Variants of a minibinder against the Vibrio vulnificus SlyX homolog

The starting design is a 93-residue minibinder that lays its first two helices along a helical stretch of its target, the SlyX homolog from Vibrio vulnificus.

Target sequence: MTEKTIALLENRINDLECQVAFQEQTIEELNDALTQQQLLIAKMQDQMKYVVGKMKNMDSSNMVDPAKEPPPPHY

Starting design: PSKKERRKARYIKMLDILEKMLKSGKGFKKNVGDLIQGLEFIEPKADESAMPAVNELMAAAEEIEAQGENPEKEKEQMKILVAGIAKLKAALA

Backbone model:
Amino acid sequence: MTEKTIALLENRINDLECQVAFQEQTIEELNDALTQQQLLIAKMQDQMKYVVGKMKNMDSSNMVDPAKEPPPPHY
Amino acid sequence: PSKKERRKARYIKMLDILEKMLKSGKGFKKNVGDLIQGLEFIEPKADESAMPAVNELMAAAEEIEAQGENPEKEKEQMKILVAGIAKLKAALA
């Protein structure tokens, strides 16, 4: 291979390495965003379970004799 | 190595590649565009100590891009950008 052909191939390799470096950075940023979204979804799922639980307790309280409810705590 | 240390090494590698491409004398307009893209990745993650070097290099690259193609000035413009890259690499180290 001539010196000119080697220089052209080296330029091509550098360009590809640059694009790989940019892609690696993009992948890291996407992975970070995905991780934050997964944490938010888990929090929302816990909040939904809490809300659903409160709704079930409200239905159960409507059927439970009020005289059997414990008094609210006081300090 | 920590995630922060690996990211810093990636930025230095990215800047080394961009410096080589600028010095090649081929595809100068594309190389300036790639430098701006690289700086857009670095800017939000750079420490305050590196931010002056990021801002200076970004401003120079954007001004050169806005001037359009000027083959007579490309060697001078390349030298400005390469010097800015060296300054930024030192600030990241």

Every structure and outcome here is predicted, and none is measured. Target residues are always marked as such; all others belong to the binder.

On helix 1, M14, I17 and M21 cover the surface around target C18, A21 and F22. R10 and Y11 hydrogen-bond to target Q25, while K3 and R10 form salt bridges with target D32 and E28, respectively. On helix 2, K30 pairs with target D15, and D34, Q37 and F41 surround target F22. Each candidate is made from the template, the best design so far, and compared with it.

1. Q: Predicted gain, loss or no change from R to H at position 10, I to Q at 17 and L to I at 18? A: A large loss. In the template, R10 engages target Q25 and E28, I17 rests on target E17 and C18, and L18 grazes that cysteine. The candidate cannot be placed reliably, so lost charge pairing and hydrophobic cover are only possible causes.

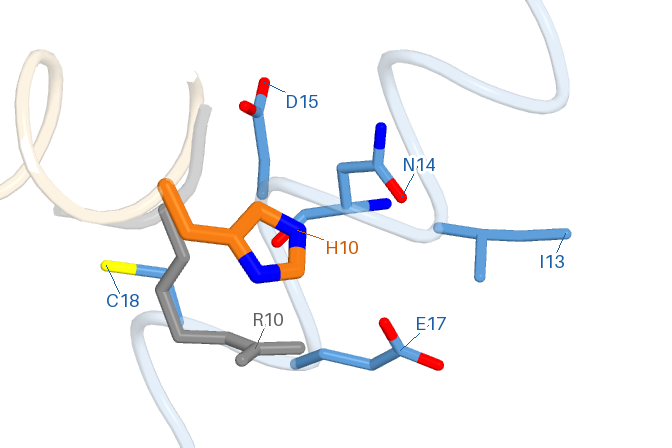
R to H at position 10, with the template overlaid on the new pose, shows the old side chain in gray, the new in orange, and target I13, N14, D15, E17 and C18 in blue. Only one of the repeated predictions is pictured each time, with dashes for its possible hydrogen bonds; some don't hold up in repeat predictions, and the text doesn't count them.

2. Q: In your opinion, does predicted affinity go up or down with R to N at position 10, I to H at 17, K to V at 26 and Q to V at 37? A: Far down, with no dependable binding arrangement. Like candidate 1, this one replaces both R10 and the hydrophobic I17. It also alters the loop and a contact with target F22, so no single replacement takes the blame.

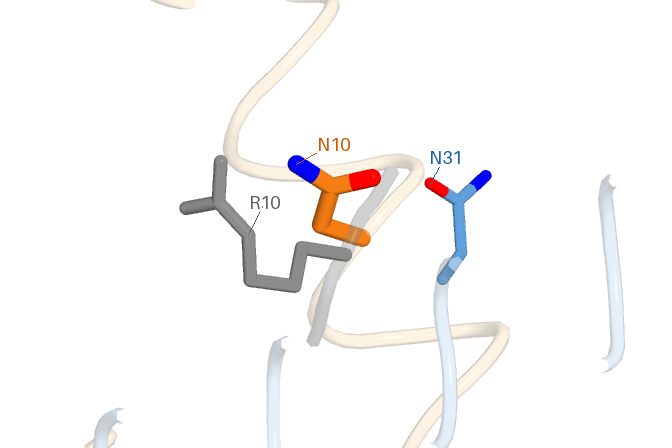
R to N at position 10 appears with target N31, the template overlaid on the new pose.

3. Q: Could you say whether K to M at position 29, Q to E at 37 and A to K at 83 favour predicted binding? A: No, they are unfavourable. Positions 29 and 83 have no lasting target contact in the template, whereas Q37 lies against target F22. A negative charge may suit that ring and this acidic target poorly, but the new pose is too uncertain to tell.

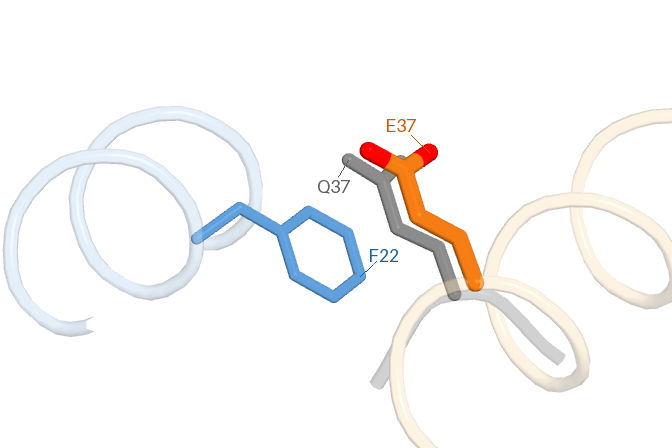
Q to E at position 37 is shown with target F22.

4. Q: Are D to L at position 34 and Q to R at 37 likely to make the binder stickier? A: Yes, it is predicted to be stickier, and becomes the template. D34 sits near the like charge of target D15; leucine removes that charge and fits against target C18 as well as F22. Position 37 still meets target F22. Elsewhere, K20 gains a salt bridge to target E17, while R10 loses its own to target E28. Trading repulsion for nonpolar contact plausibly helps, though the replacements come together.

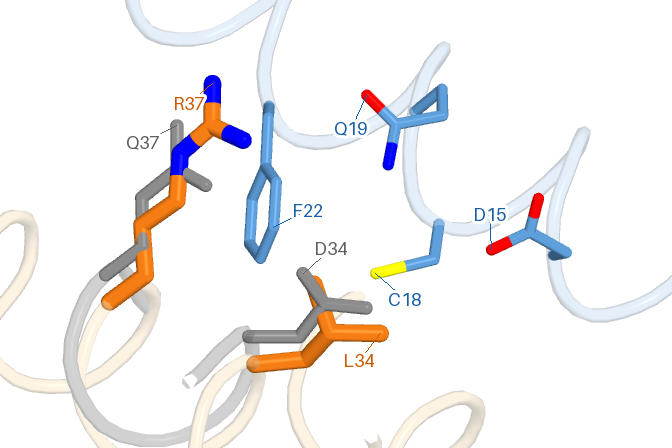
D to L at position 34 and Q to R at 37 appear with target D15, C18, Q19 and F22.

5. Q: Good or bad for modelled binding: R to T at position 10, L to F at 18, L to I at 34 and F to K at 41? A: Very bad. The template's F41 spans target F22, Q25 and E29, and lysine probably cannot supply that broad ring surface. With four replacements and no trustworthy pose, the cause stays open.

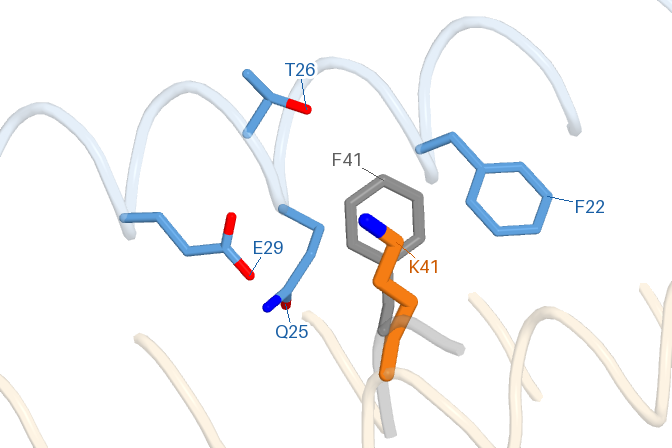
F to K at position 41 is shown with target F22, Q25, T26 and E29.

6. Q: Give a verdict on Y to Q at position 11 and L to M at 34: tighter, looser or the same predicted binding? A: About the same, so the template stays. Methionine keeps leucine's contacts with target C18 and F22, suggesting that another flexible nonpolar side chain can serve. Q11 only brushes target Q25, where tyrosine sits closely, while R10 regains its salt bridge to target E28.

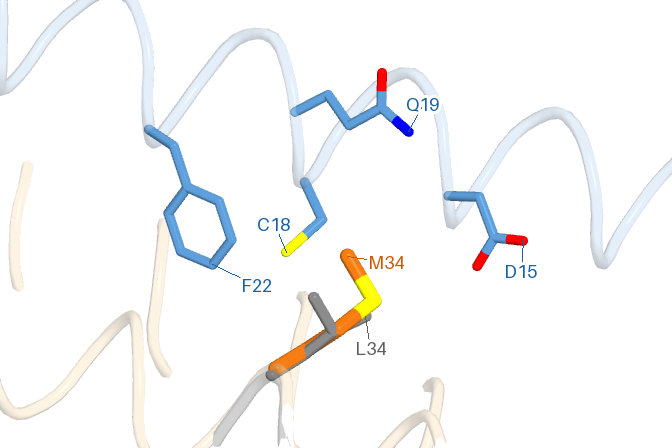
L to M at position 34 appears with target D15, C18, Q19 and F22.

7. Q: Predicted gain, loss or no change from Y to W at position 11, K to Y at 26 and R to Q at 37? A: A gain, and all three carry forward. In the loop, K26 skims target L8 and N11, whereas Y26 settles against that asparagine, perhaps usefully extending the interface. W11 hardly reaches target Q25, Q37 keeps the contact with target F22, and R10 pairs with target E28 again. The credit cannot be divided.

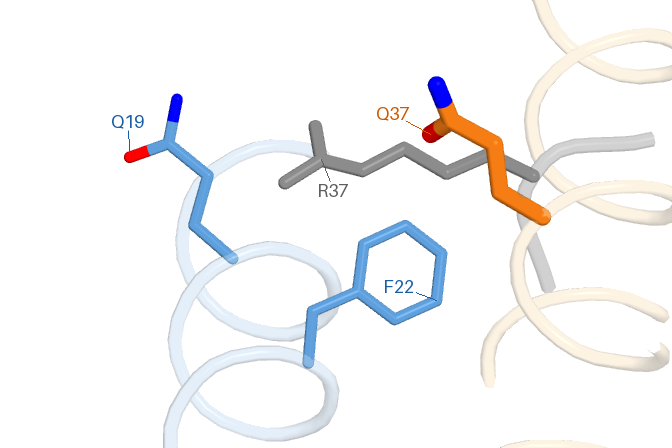
R to Q at position 37 is shown with target Q19 and F22.

8. Q: Would you expect K to N at position 20 and Q to V at 37 to push affinity up or down? A: Down, by prediction. K20 hydrogen-bonds to target N14 and pairs with target E17; the shorter, neutral asparagine does neither. V37 still touches target F22, so position 20 is the likelier cause, though valine may contribute.

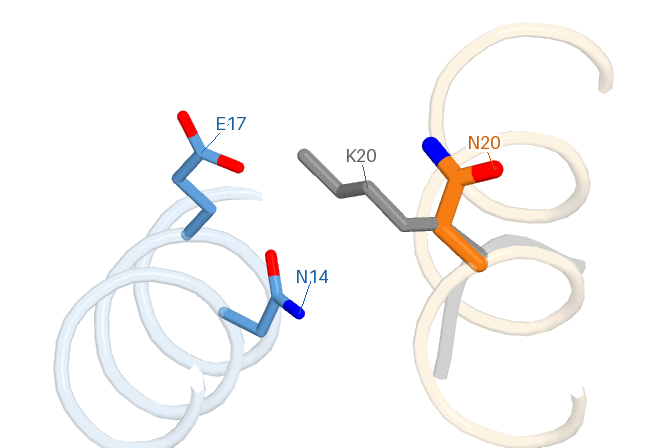
K to N at position 20 appears with target N14 and E17.

9. Q: May I ask whether K to Y at position 3, W to Q at 11 and L to F at 34 favour computed binding? A: No, they are unfavourable. Y3 touches target D32 but gives up lysine's salt bridge, and position 11 remains marginal. F34 adds target D15 to its contacts with target C18 and F22, while F41 loses target E29. The missing charge pair or the extra bulk could be responsible.

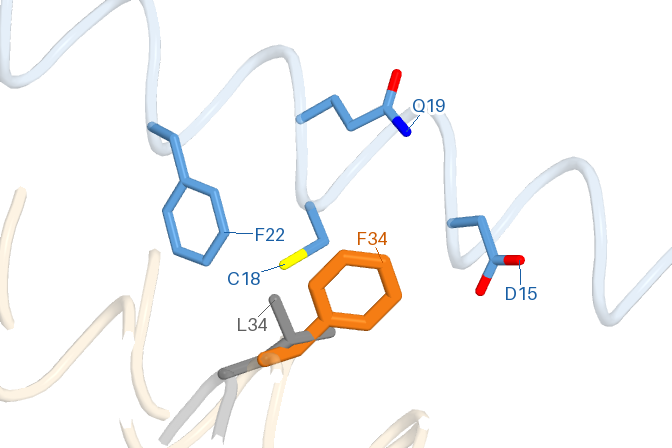
L to F at position 34 is shown with target D15, C18, Q19 and F22.

10. Q: Are K to R at position 20 and F to I at 41 likely to make the binder stickier? A: No, it is predicted to be less sticky. R20 preserves the polar links to target N14 and E17. The smaller I41 keeps target F22 and Q25 but misses target E29, and L34 slips off target F22, suggesting that the ring at 41 supports this patch.

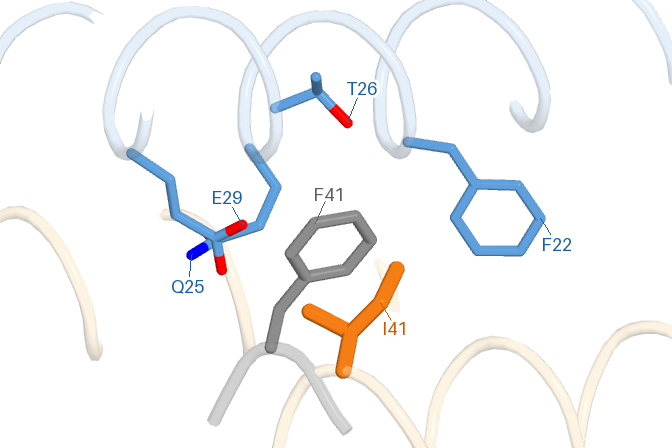
F to I at position 41 appears with target F22, Q25, T26 and E29.

11. Q: Good or bad for predicted binding: R to N at position 10, K to R at 13, K to R at 30 and Q to Y at 37? A: Neither, so none is kept. N10 loses the salt bridge to target E28 but retains a backbone hydrogen bond with target Q25. R13 gains a bridge to target E24, possibly compensating. Positions 30 and 37 still engage target D15 and F22, respectively. R10 thus appears replaceable in this setting.

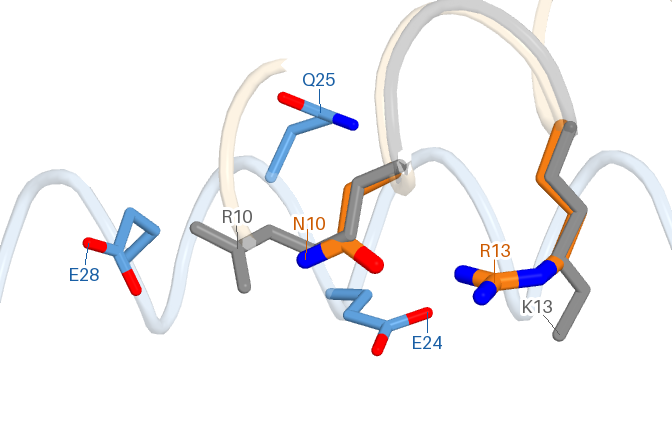
R to N at position 10 and K to R at 13 are shown with target E24, Q25 and E28.

12. Q: Give a verdict on K to R at position 20, K to Q at 29, E to A at 65 and M to E at 78: tighter, looser or the same modelled binding? A: Tighter, making this the template. Like lysine, R20 bonds to target N14 and E17. The other three positions, on helices 2, 3 and 4, make no persistent target contact before or after. The contacts do not explain this gain.

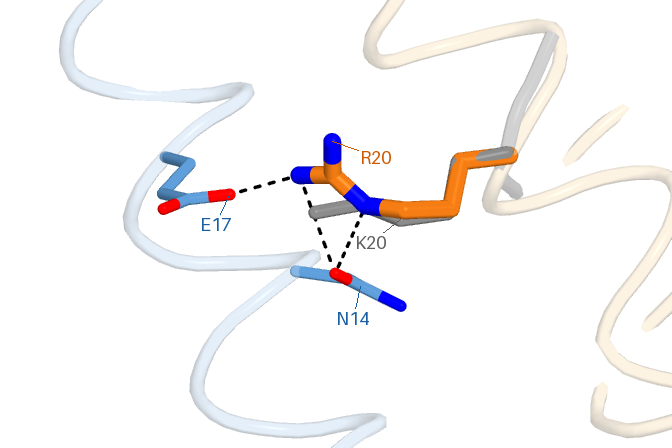
K to R at position 20 appears with target N14 and E17.

13. Q: Predicted gain, loss or no change from M to F at position 14, F to K at 41 and A to S at 46? A: A large loss, with no reliable placement. In the template, M14 and F41 both meet target F22 and Q25, while loop residue A46 has no stable contact. A rigid ring at 14 and a charge at 41 may disrupt that shared patch; candidate 5 also carries K41.

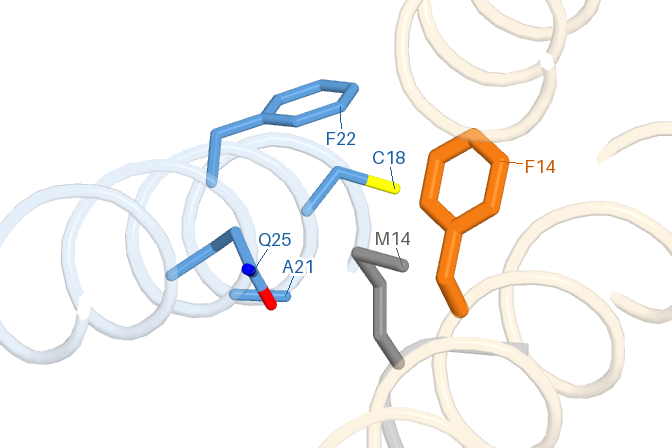
M to F at position 14 is shown with target C18, A21, F22 and Q25.

14. Q: In your view, do M to L at position 14, K to H at 30 and Q to E at 37 push computed affinity up or down? A: Down. L14 keeps target F22 but lacks methionine's reach to target A21 and Q25. H30 loses the salt bridge to target D15, and E37 puts an acid against target F22, which L34 no longer meets. Any of these could contribute.

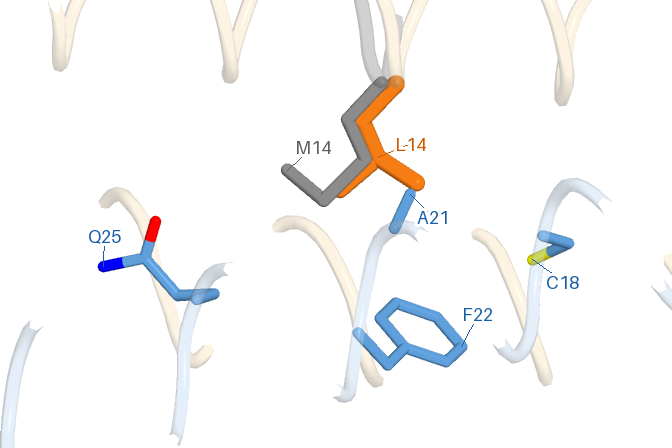
M to L at position 14 appears with target C18, A21, F22 and Q25.

15. Q: Could you say whether L to D at position 34 and F to I at 41 favour predicted binding? A: No, they are strongly unfavourable. D34 again brings a negative charge near target D15 and loses leucine's contact with target F22, while I41 misses target E29. The drop exceeds that of candidate 10, which also carries I41, suggesting an added cost from aspartate, although the templates differ.

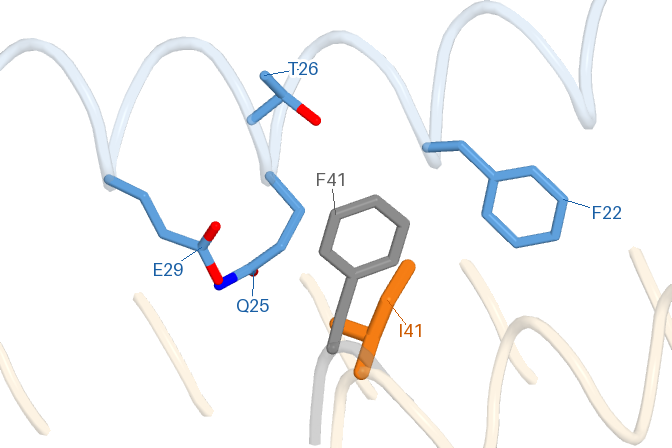
F to I at position 41 is shown with target F22, Q25, T26 and E29.

The best design overall is candidate 12, which differs from the start by W11, R20, Y26, Q29, L34, A65 and E78. It ranks far above the start in predicted binding, with moderate confidence in its modelled interface.

Final design: PSKKERRKARWIKMLDILERMLKSGYGFQKNVGLLIQGLEFIEPKADESAMPAVNELMAAAEEIAAQGENPEKEKEQEKILVAGIAKLKAALA

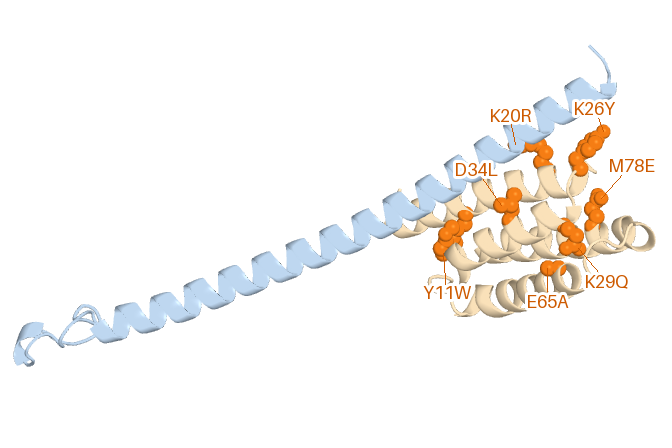
The final complex shows the target in pale blue, the binder in pale orange, and side chains that differ from the start as orange spheres.

The predictions favour a nonpolar centre over target C18, A21 and F22: methionine at 14, leucine or methionine at 34 and phenylalanine at 41, alongside I17 and the unvaried M21. Around it, they favour positive side chains facing the target's acids: K3 for target D32, R10 for target E28 (or perhaps R13 for target E24), lysine or arginine at 20 for target E17, and either at 30 for target D15. Tyrosine at 26 may add a useful edge contact. Since the replacements come in groups, the cautions are inferences: avoid acids at 34 and 37, polar side chains at 17, losing the ring at 41, and removing the positive charges at 3, 20 and 30.